# Fitting a minibinder to a Gordonibacter DNA methylase

This site on a DNA methylase from Gordonibacter sp. poses a mixed chemical problem. Its helices present aromatic and aliphatic side chains alongside acidic ones, while neighbouring loops carry arginines and small polar residues. A binder must cover the greasy surface while accommodating the charges around it.

Target sequence: MAQKFDVISELYDRACLEIITDPVKWQSFLQTAGRNFKLRFDEQFLLFIQRPDATAVLEIERWNETFERWVNKGAKGIAVFESANRSRQRLIHYFDISDTHESSHSRPVPIWNMKPEYETTVIEALKKCFR

Starting minibinder, 85 residues: SHLDEVISDLKGEFKEFEKRFERIKEANTEESLKEFQELYEDLLGFRFTVRKMLPGNERVKDLLEKTTKLIEEAKKRVKIEEAKQ

Predicted structure:
């Protein structure tokens, strides 16, 4: 059985080809990337294929330390490459805010909540960041 | 065509990387090391992704060459900033 890194690497390779060949998937990918614009380009593909509805993703330590939010029991992590450098063969895991819950000390999470009428403008701004 | 749109989007992304490089260089702050390191990783991820999306495609050959040159420049900037410590 391939190692976990190899499984995710193969998923990434297939996702890259699949997303580029389908105009609907390409547009959906751009929307996911727009919601999570701080991620590397390679992380965006893995995020899209694993959790296209994600809106704010962080490692569990960041959820705990920065926002005092806790990952729900049984939540599935979103596996991404720790580094874009191929000589580094490690994964890290993100969790979407929807897989976390607040405590009495939780801090507000800055989430981009878009009204539909603004969506085109944000997509155009992200195309400028990706252009 | 759809492929034309994809290639145009990728070229736009590269132009934003160039702008980001120049902004970091011009700002020349204590954060420059971290910012060049992040840009370097982002560029590696971009180049790797384009190679996977469009393997051997001649229409992105120039883009990949320019991306590689910018990667080399970002790496040099990381070393310059590290030496200031």
């Amino acid at each position: 059985m391939a190692q976990k890194f190899d499984v995710i690497s193969e998923l990434y390779d297939r996702a890259c080809l699949e997303i580029i060949t389908d105009p609907v998937k390409w547009q959906s990918f751009l929307q996911t990337a727009g919601r999570n614009f701080k991620l590397r380009f390679d992380e965006q593909f893995l995020l899209f294929i694993q959790r296209p509805d994600a809106t704010a993703v962080l490692e569990i330590e960041r959820w705990n330390e920065t926002f005092e939010r806790w990952v729900n029991k049984g939540a599935k992590g979103i596996a991404v490459f720790e580094s874009a450098n191929r000589s580094r063969q490690r994964l890290i895991h993100y969790f979407d805010i929807s897989d976390t819950h607040e405590s009495s000390h939780s801090r507000p999470v800055p989430i981009w909540n878009m009204k539909p009428e603004y969506e085109t403008t944000v997509i155009e701004a992200l195309k400028k960041c990706f252009r | 065509s759809h492929l034309d749109e994809v290639i145009s989007d990728l070229k736009g992304e590269f132009k934003e990387f160039e702008k980001r490089f120049e902004r970091i260089k011009e700002a020349n702050t204590e954060e420059s090391l971290k910012e060049f390191q992040e840009l370097y990783e982002d560029l590696l991820g971009f180049r790797f992704t384009v190679r996977k999306m469009l393997p051997g495609n001649e229409r992105v050959k120039d883009l990949l060459e320019k991306t590689t040159k910018l990667i080399e420049e970002a790496k040099k900037r990381v070393k310059i900033e590290e030496a200031k410590q």

All structures and binding effects described here are computed, and none is measured. Each variant adds one mutation to the incumbent, the best design so far, and is compared with it.

## Around the target's Ile20 and Trp26

Q: What happens with tyrosine in place of the binder's Leu10?

A: Predicted affinity is far lower. Leucine, in helix 1, rests against the target's Phe41, whereas the variant has no reliable docked position. Tyrosine may be too bulky here.

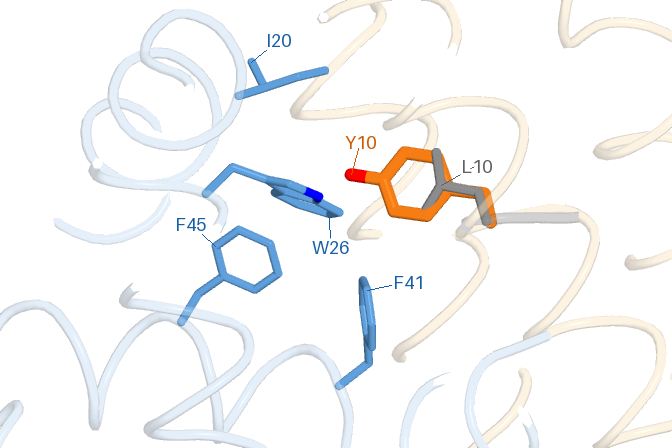
Tyrosine in place of Leu10, overlaid on the earlier pose near the target's Trp26 and Phe41, with the old side chain gray, the new one orange and target residues blue. These views use one predicted model apiece and draw its polar contacts as dashes; only those that persist from model to model count as bonds in the text.

Q: How does aspartate in place of the binder's His2 fare?

A: The variant is much less likely to bind, by the model. Histidine, at the start of helix 1, lies against the target's Pro23 and Trp26 and hydrogen-bonds to the Ile20 backbone. With aspartate, the model cannot place the binder confidently. A short, charged group probably suits this nonpolar patch poorly.

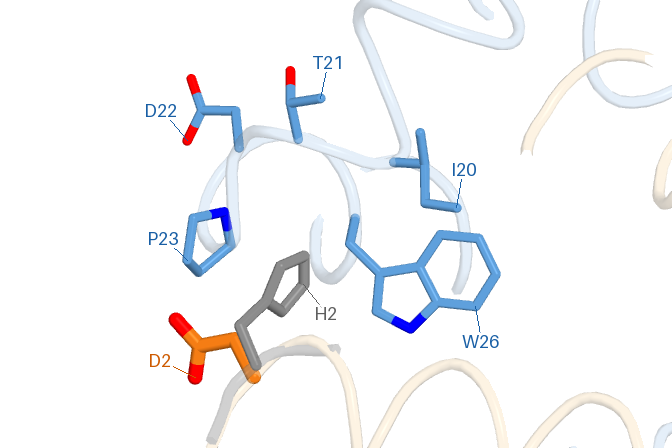
Aspartate in place of His2, overlaid on the earlier pose near the target's Ile20, Pro23 and Trp26.

Q: And alanine in place of the binder's His2?

A: This mutation is predicted to be very harmful, and the binding mode is again uncertain. Alanine adds no charge, so losing the ring's contacts could explain both results.

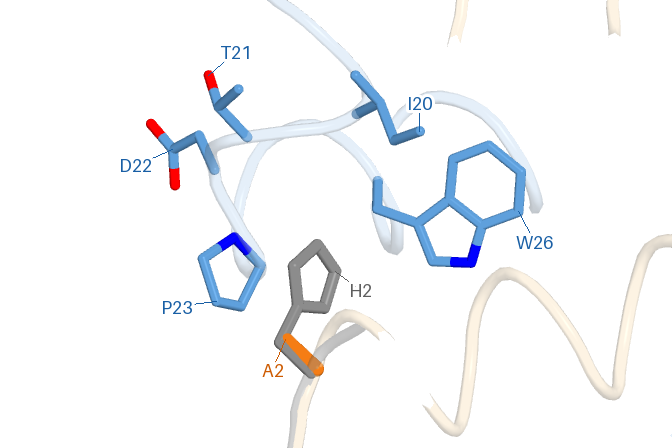
Alanine in place of His2, overlaid on the earlier pose near the target's Ile20, Pro23 and Trp26.

Q: What about tyrosine in place of the binder's Val6?

A: Predicted affinity is much lower. Valine, a turn further along helix 1, nestles against the target's Ile20 and Trp26. No dependable complex emerges with tyrosine, whose ring may overfill that space.

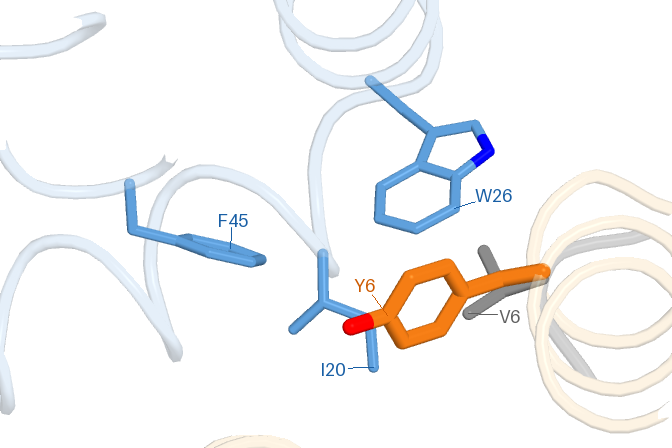
Tyrosine in place of Val6, overlaid on the earlier pose near the target's Ile20 and Trp26.

Q: What follows from glutamate in place of the binder's Leu54?

A: By the model, binding is far less likely. This leucine, in the loop after helix 2, covers the target's Ile20; the variant finds no convincing orientation. Burying a carboxylate against hydrocarbon is a plausible cost.

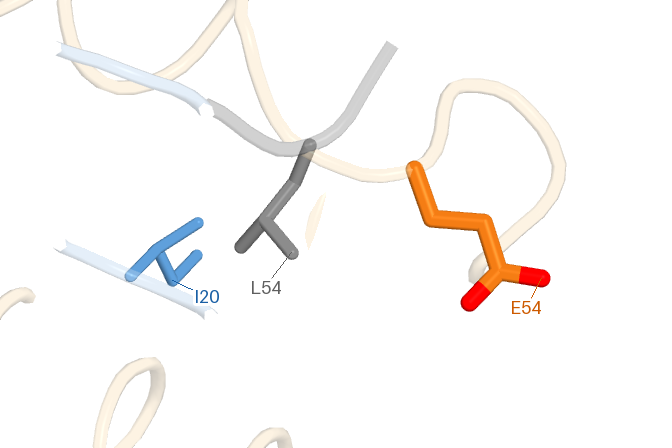
Glutamate in place of Leu54, overlaid on the earlier pose near the target's Ile20.

Q: What does isoleucine in place of the binder's Lys52 do?

A: It is predicted to be strongly harmful. Lysine, in helix 2, lies along the target's Asp13 and Cys16 and forms a salt bridge with Asp13. Isoleucine cannot pair with that charge, which may be why the variant's placement is unresolved.

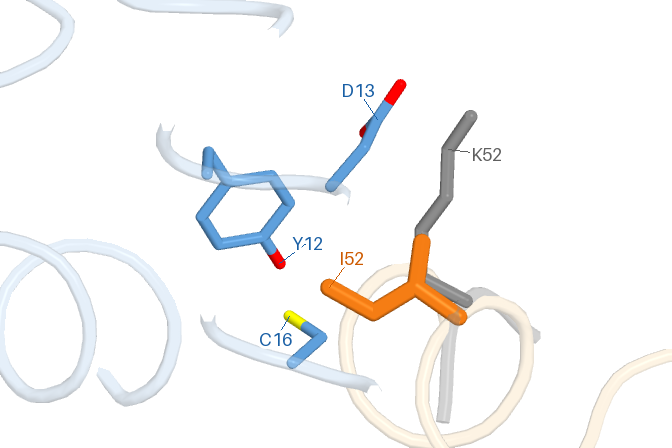
Isoleucine in place of Lys52, overlaid on the earlier pose near the target's Asp13 and Cys16.

Q: How does phenylalanine in place of the binder's His2 compare?

A: Predicted affinity is higher, and this variant becomes the incumbent. Histidine's hydrogen bond is gone, but the new ring touches the target's Ile20 and Asp22 as well as Pro23 and Trp26. The binder's Thr49 also gains a backbone hydrogen bond with the target's Tyr12. Taken with aspartate and alanine, this suggests that ring packing matters more here than hydrogen bonding.

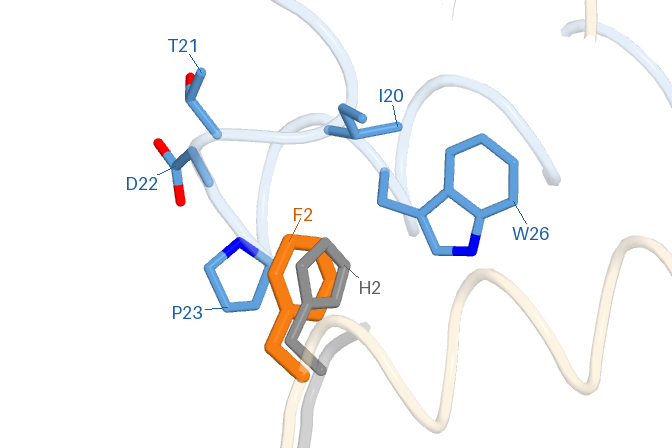
Phenylalanine in place of His2, beside the target's Ile20, Asp22, Pro23 and Trp26.

## Helix 2 and the adjoining face of helix 1

Q: What happens with arginine in place of the binder's Phe48?

A: The variant is more likely to bind, by the model, and becomes the incumbent, carrying Phe2 and Arg48. Both old and new helix 2 side chains contact the target's Tyr12 and Arg86, and arginine even brings a like charge near Arg86. Those contacts do not explain the gain. A possible contributor is the binder's Asp42, which gains packing against the target's Arg40 and a hydrogen bond to its Phe41 backbone.

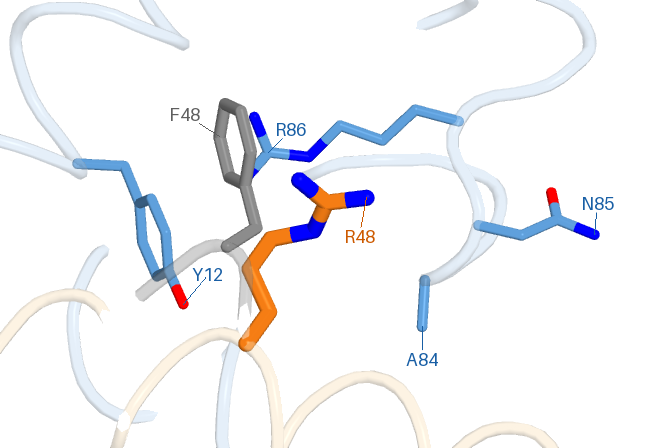
Arginine in place of Phe48, beside the target's Tyr12 and Arg86.

Q: What about phenylalanine in place of the binder's Glu41?

A: Predicted affinity is far lower. Glutamate hydrogen-bonds from helix 2 to the backbone of the target's Ala84. Phenylalanine cannot, and only grazes the target's Arg40, Ser83, Ala84 and Asn85. The binder's Leu10 also shifts from the target's Phe41 to Trp26. The lost polar anchor is a likely cause.

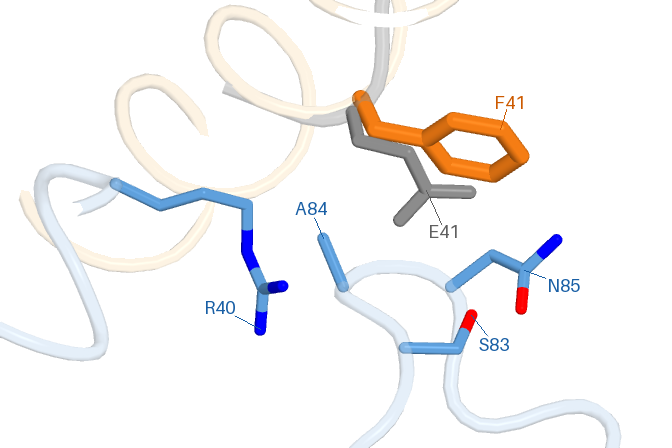
Phenylalanine in place of Glu41, near the target's Arg40, Ser83, Ala84 and Asn85.

Q: How does tryptophan in place of the binder's Phe46 fare?

A: The mutation is predicted to be harmful. Either ring reaches from helix 2 to the target's Phe41. However, the binder's Glu13 loses contact with that residue, and its Asp42 loses both recent gains, although its Lys52 picks up the target's Tyr12. The larger ring may displace its neighbours.

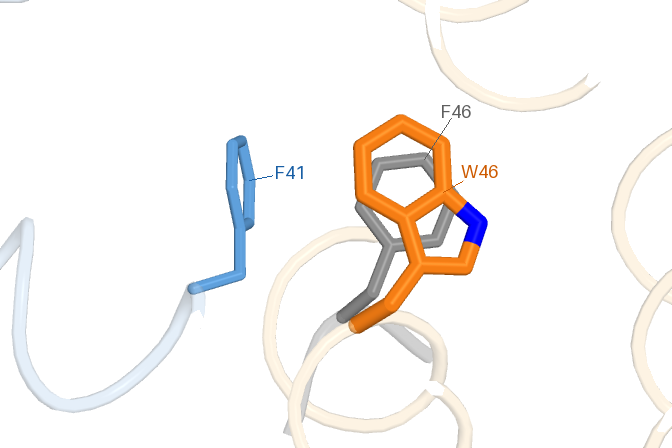
Tryptophan in place of Phe46, beside the target's Phe41.

Q: What does phenylalanine in place of the binder's Val6 do?

A: Binding is much less likely, by the model. Valine's fit against the target's Ile20 and Trp26 gives way to an uncertain complex. Tyrosine behaves alike, pointing to bulk rather than its hydroxyl as the problem.

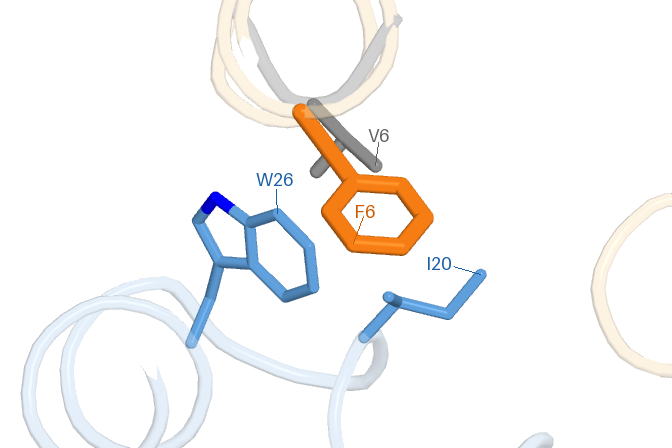
Phenylalanine in place of Val6, overlaid on the earlier pose near the target's Ile20 and Trp26.

Q: And serine in place of the binder's Glu41?

A: Serine is predicted to be very harmful. It merely brushes the target's Arg40 and Ala84, without glutamate's hydrogen bond. The binder's Asp42 loses its contacts and its Met53 leaves the target's Trp26, while its Lys52 gains the target's Tyr12. With the phenylalanine result, this suggests a need for both reach and hydrogen bonding.

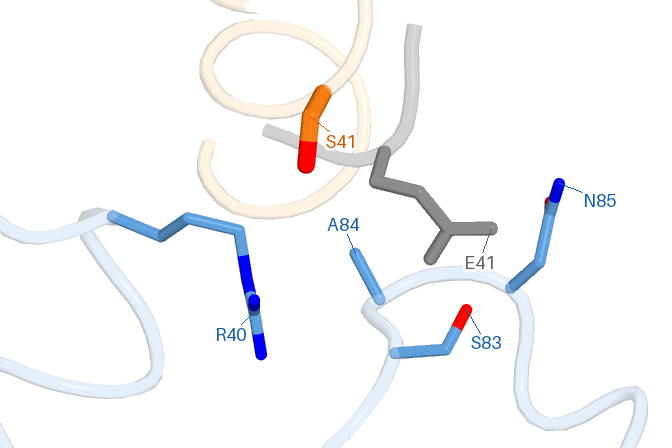
Serine in place of Glu41, near the target's Arg40 and Ala84.

## The margins and the target's Phe41

Q: What follows from tyrosine in place of the binder's Leu44?

A: Predicted affinity is about the same, so the incumbent stays. Leucine, in helix 2, scarcely reaches the target's Ala84 and Asn85, while tyrosine rests on both. Extra contact with this loop apparently adds little.

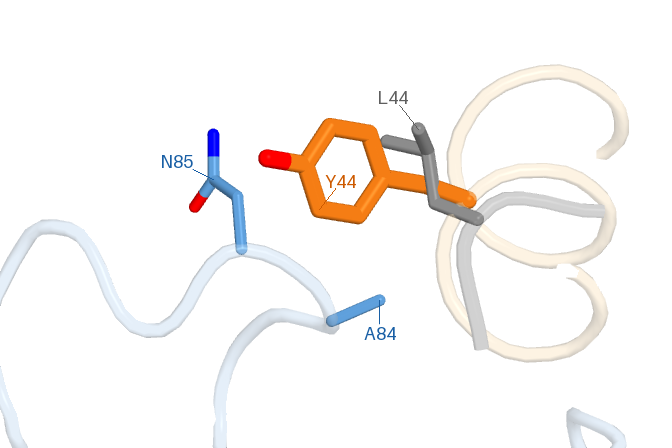
Tyrosine in place of Leu44, beside the target's Ala84 and Asn85.

Q: What about arginine in place of the binder's Lys19?

A: The swap is predicted to be harmless, but is not kept. It preserves the charge at this helix 1 position, and neither side chain consistently touches the target.

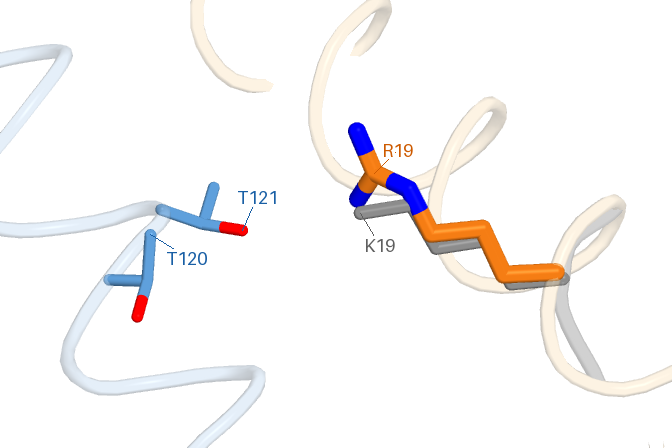
Arginine in place of Lys19, with the target's Thr120 and Thr121.

Q: How does methionine in place of the binder's Ser8 compare?

A: The variant is about as likely to bind, by the model, and the incumbent remains. Neither residue makes lasting contact from this spot on helix 1, so the added nonpolar surface presumably goes unused.

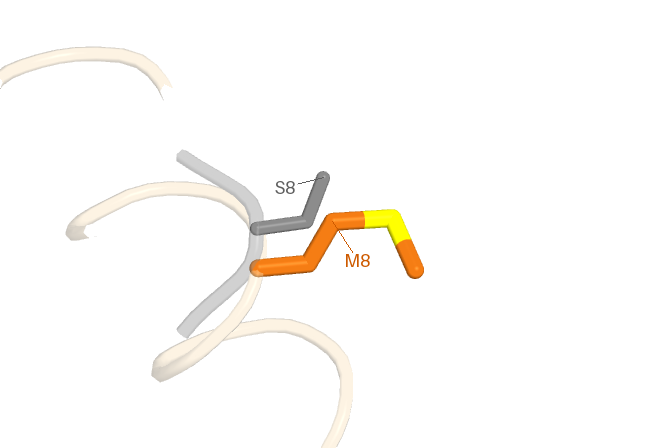
Methionine in place of Ser8, with no target residue close enough to draw.

Q: What happens with tyrosine in place of the binder's Phe46?

A: Predicted affinity barely moves, and phenylalanine stays. Both rings meet the target's Phe41, and the added hydroxyl seems tolerated.

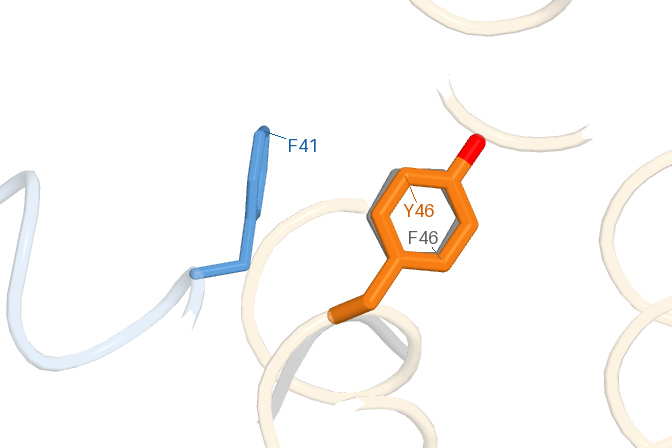
Tyrosine in place of Phe46, beside the target's Phe41.

Q: And methionine in place of the binder's Phe46?

A: This too is predicted to be harmless and is not adopted. Methionine keeps the contact with the target's Phe41, suggesting that a ring is optional, provided the side chain is smaller than tryptophan.

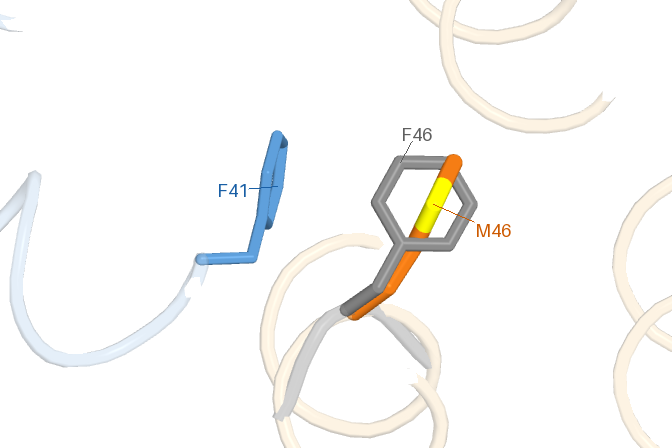
Methionine in place of Phe46, beside the target's Phe41.

Q: What does threonine in place of the binder's Leu10 do?

A: By the model, binding is about equally likely, and leucine is retained. Threonine gives up contact with the target's Phe41 and just skims Trp26. Given the tyrosine result, avoiding excess bulk seems more important here than filling the space.

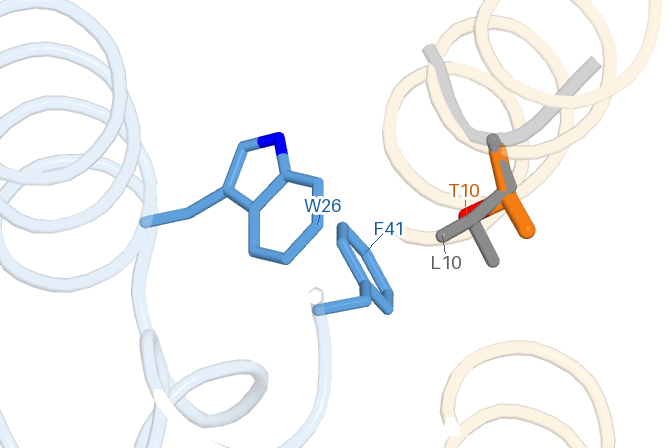
Threonine in place of Leu10, near the target's Trp26 and Phe41.

Q: How does phenylalanine in place of the binder's Glu13 fare?

A: The mutation is predicted to be helpful and is kept. Glutamate, in helix 1, touches the target's Phe41; phenylalanine holds that contact and adds the target's Leu30. A nonpolar ring probably suits these greasy neighbours better than a carboxylate.

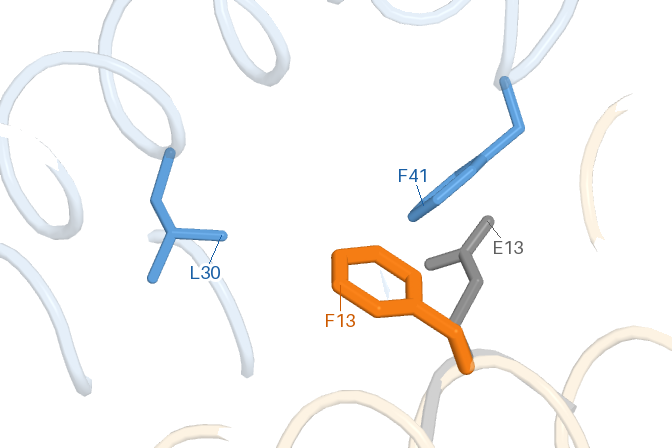
Phenylalanine in place of Glu13, beside the target's Leu30 and Phe41.

## What this target wants

The best design overall carries Phe2, Phe13 and Arg48. Its predicted affinity is far higher than the starting binder's, and its interface is modelled with confidence.

Final sequence: SFLDEVISDLKGFFKEFEKRFERIKEANTEESLKEFQELYEDLLGFRRTVRKMLPGNERVKDLLEKTTKLIEEAKKRVKIEEAKQ

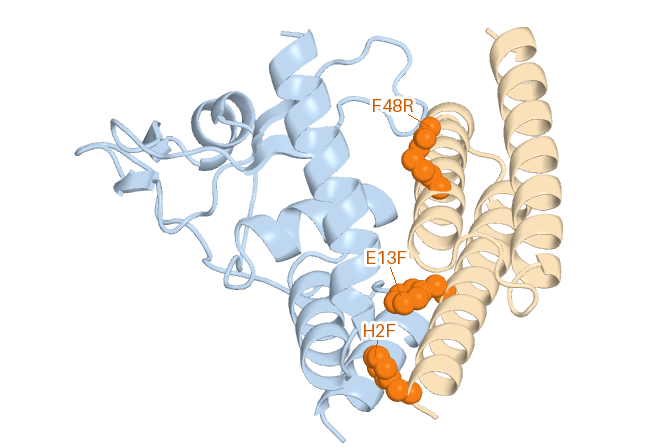
The final complex, with the target pale blue, the binder pale orange and side chains that differ from the start as orange spheres.

The predictions favor nonpolar cover for the target's helices. On the binder, that means phenylalanine at position 2 against the target's Pro23 and Trp26, and at 13 against its Leu30 and Phe41. Compact valine at 6 and leucine at 54 cover the target's Ile20. Binder position 10 accepts leucine or threonine, and 46 accepts phenylalanine, tyrosine or methionine. The binder's Asp9, Thr49 and Met53 also contact this surface, but are untested.

Around that core, the predictions favor keeping the binder's Lys52 paired with the target's Asp13, and the binder's Glu41 reaching the target's Ala84 backbone. They prefer arginine to phenylalanine at binder position 48, for unclear reasons. The mutations tried at 8, 19 and 44 matter little.

In the binder, the predictions argue against aromatic rings at 6, tyrosine at 10, tryptophan at 46, small side chains at 2, an acid at 54, and giving up the polar contacts at 41 and 52.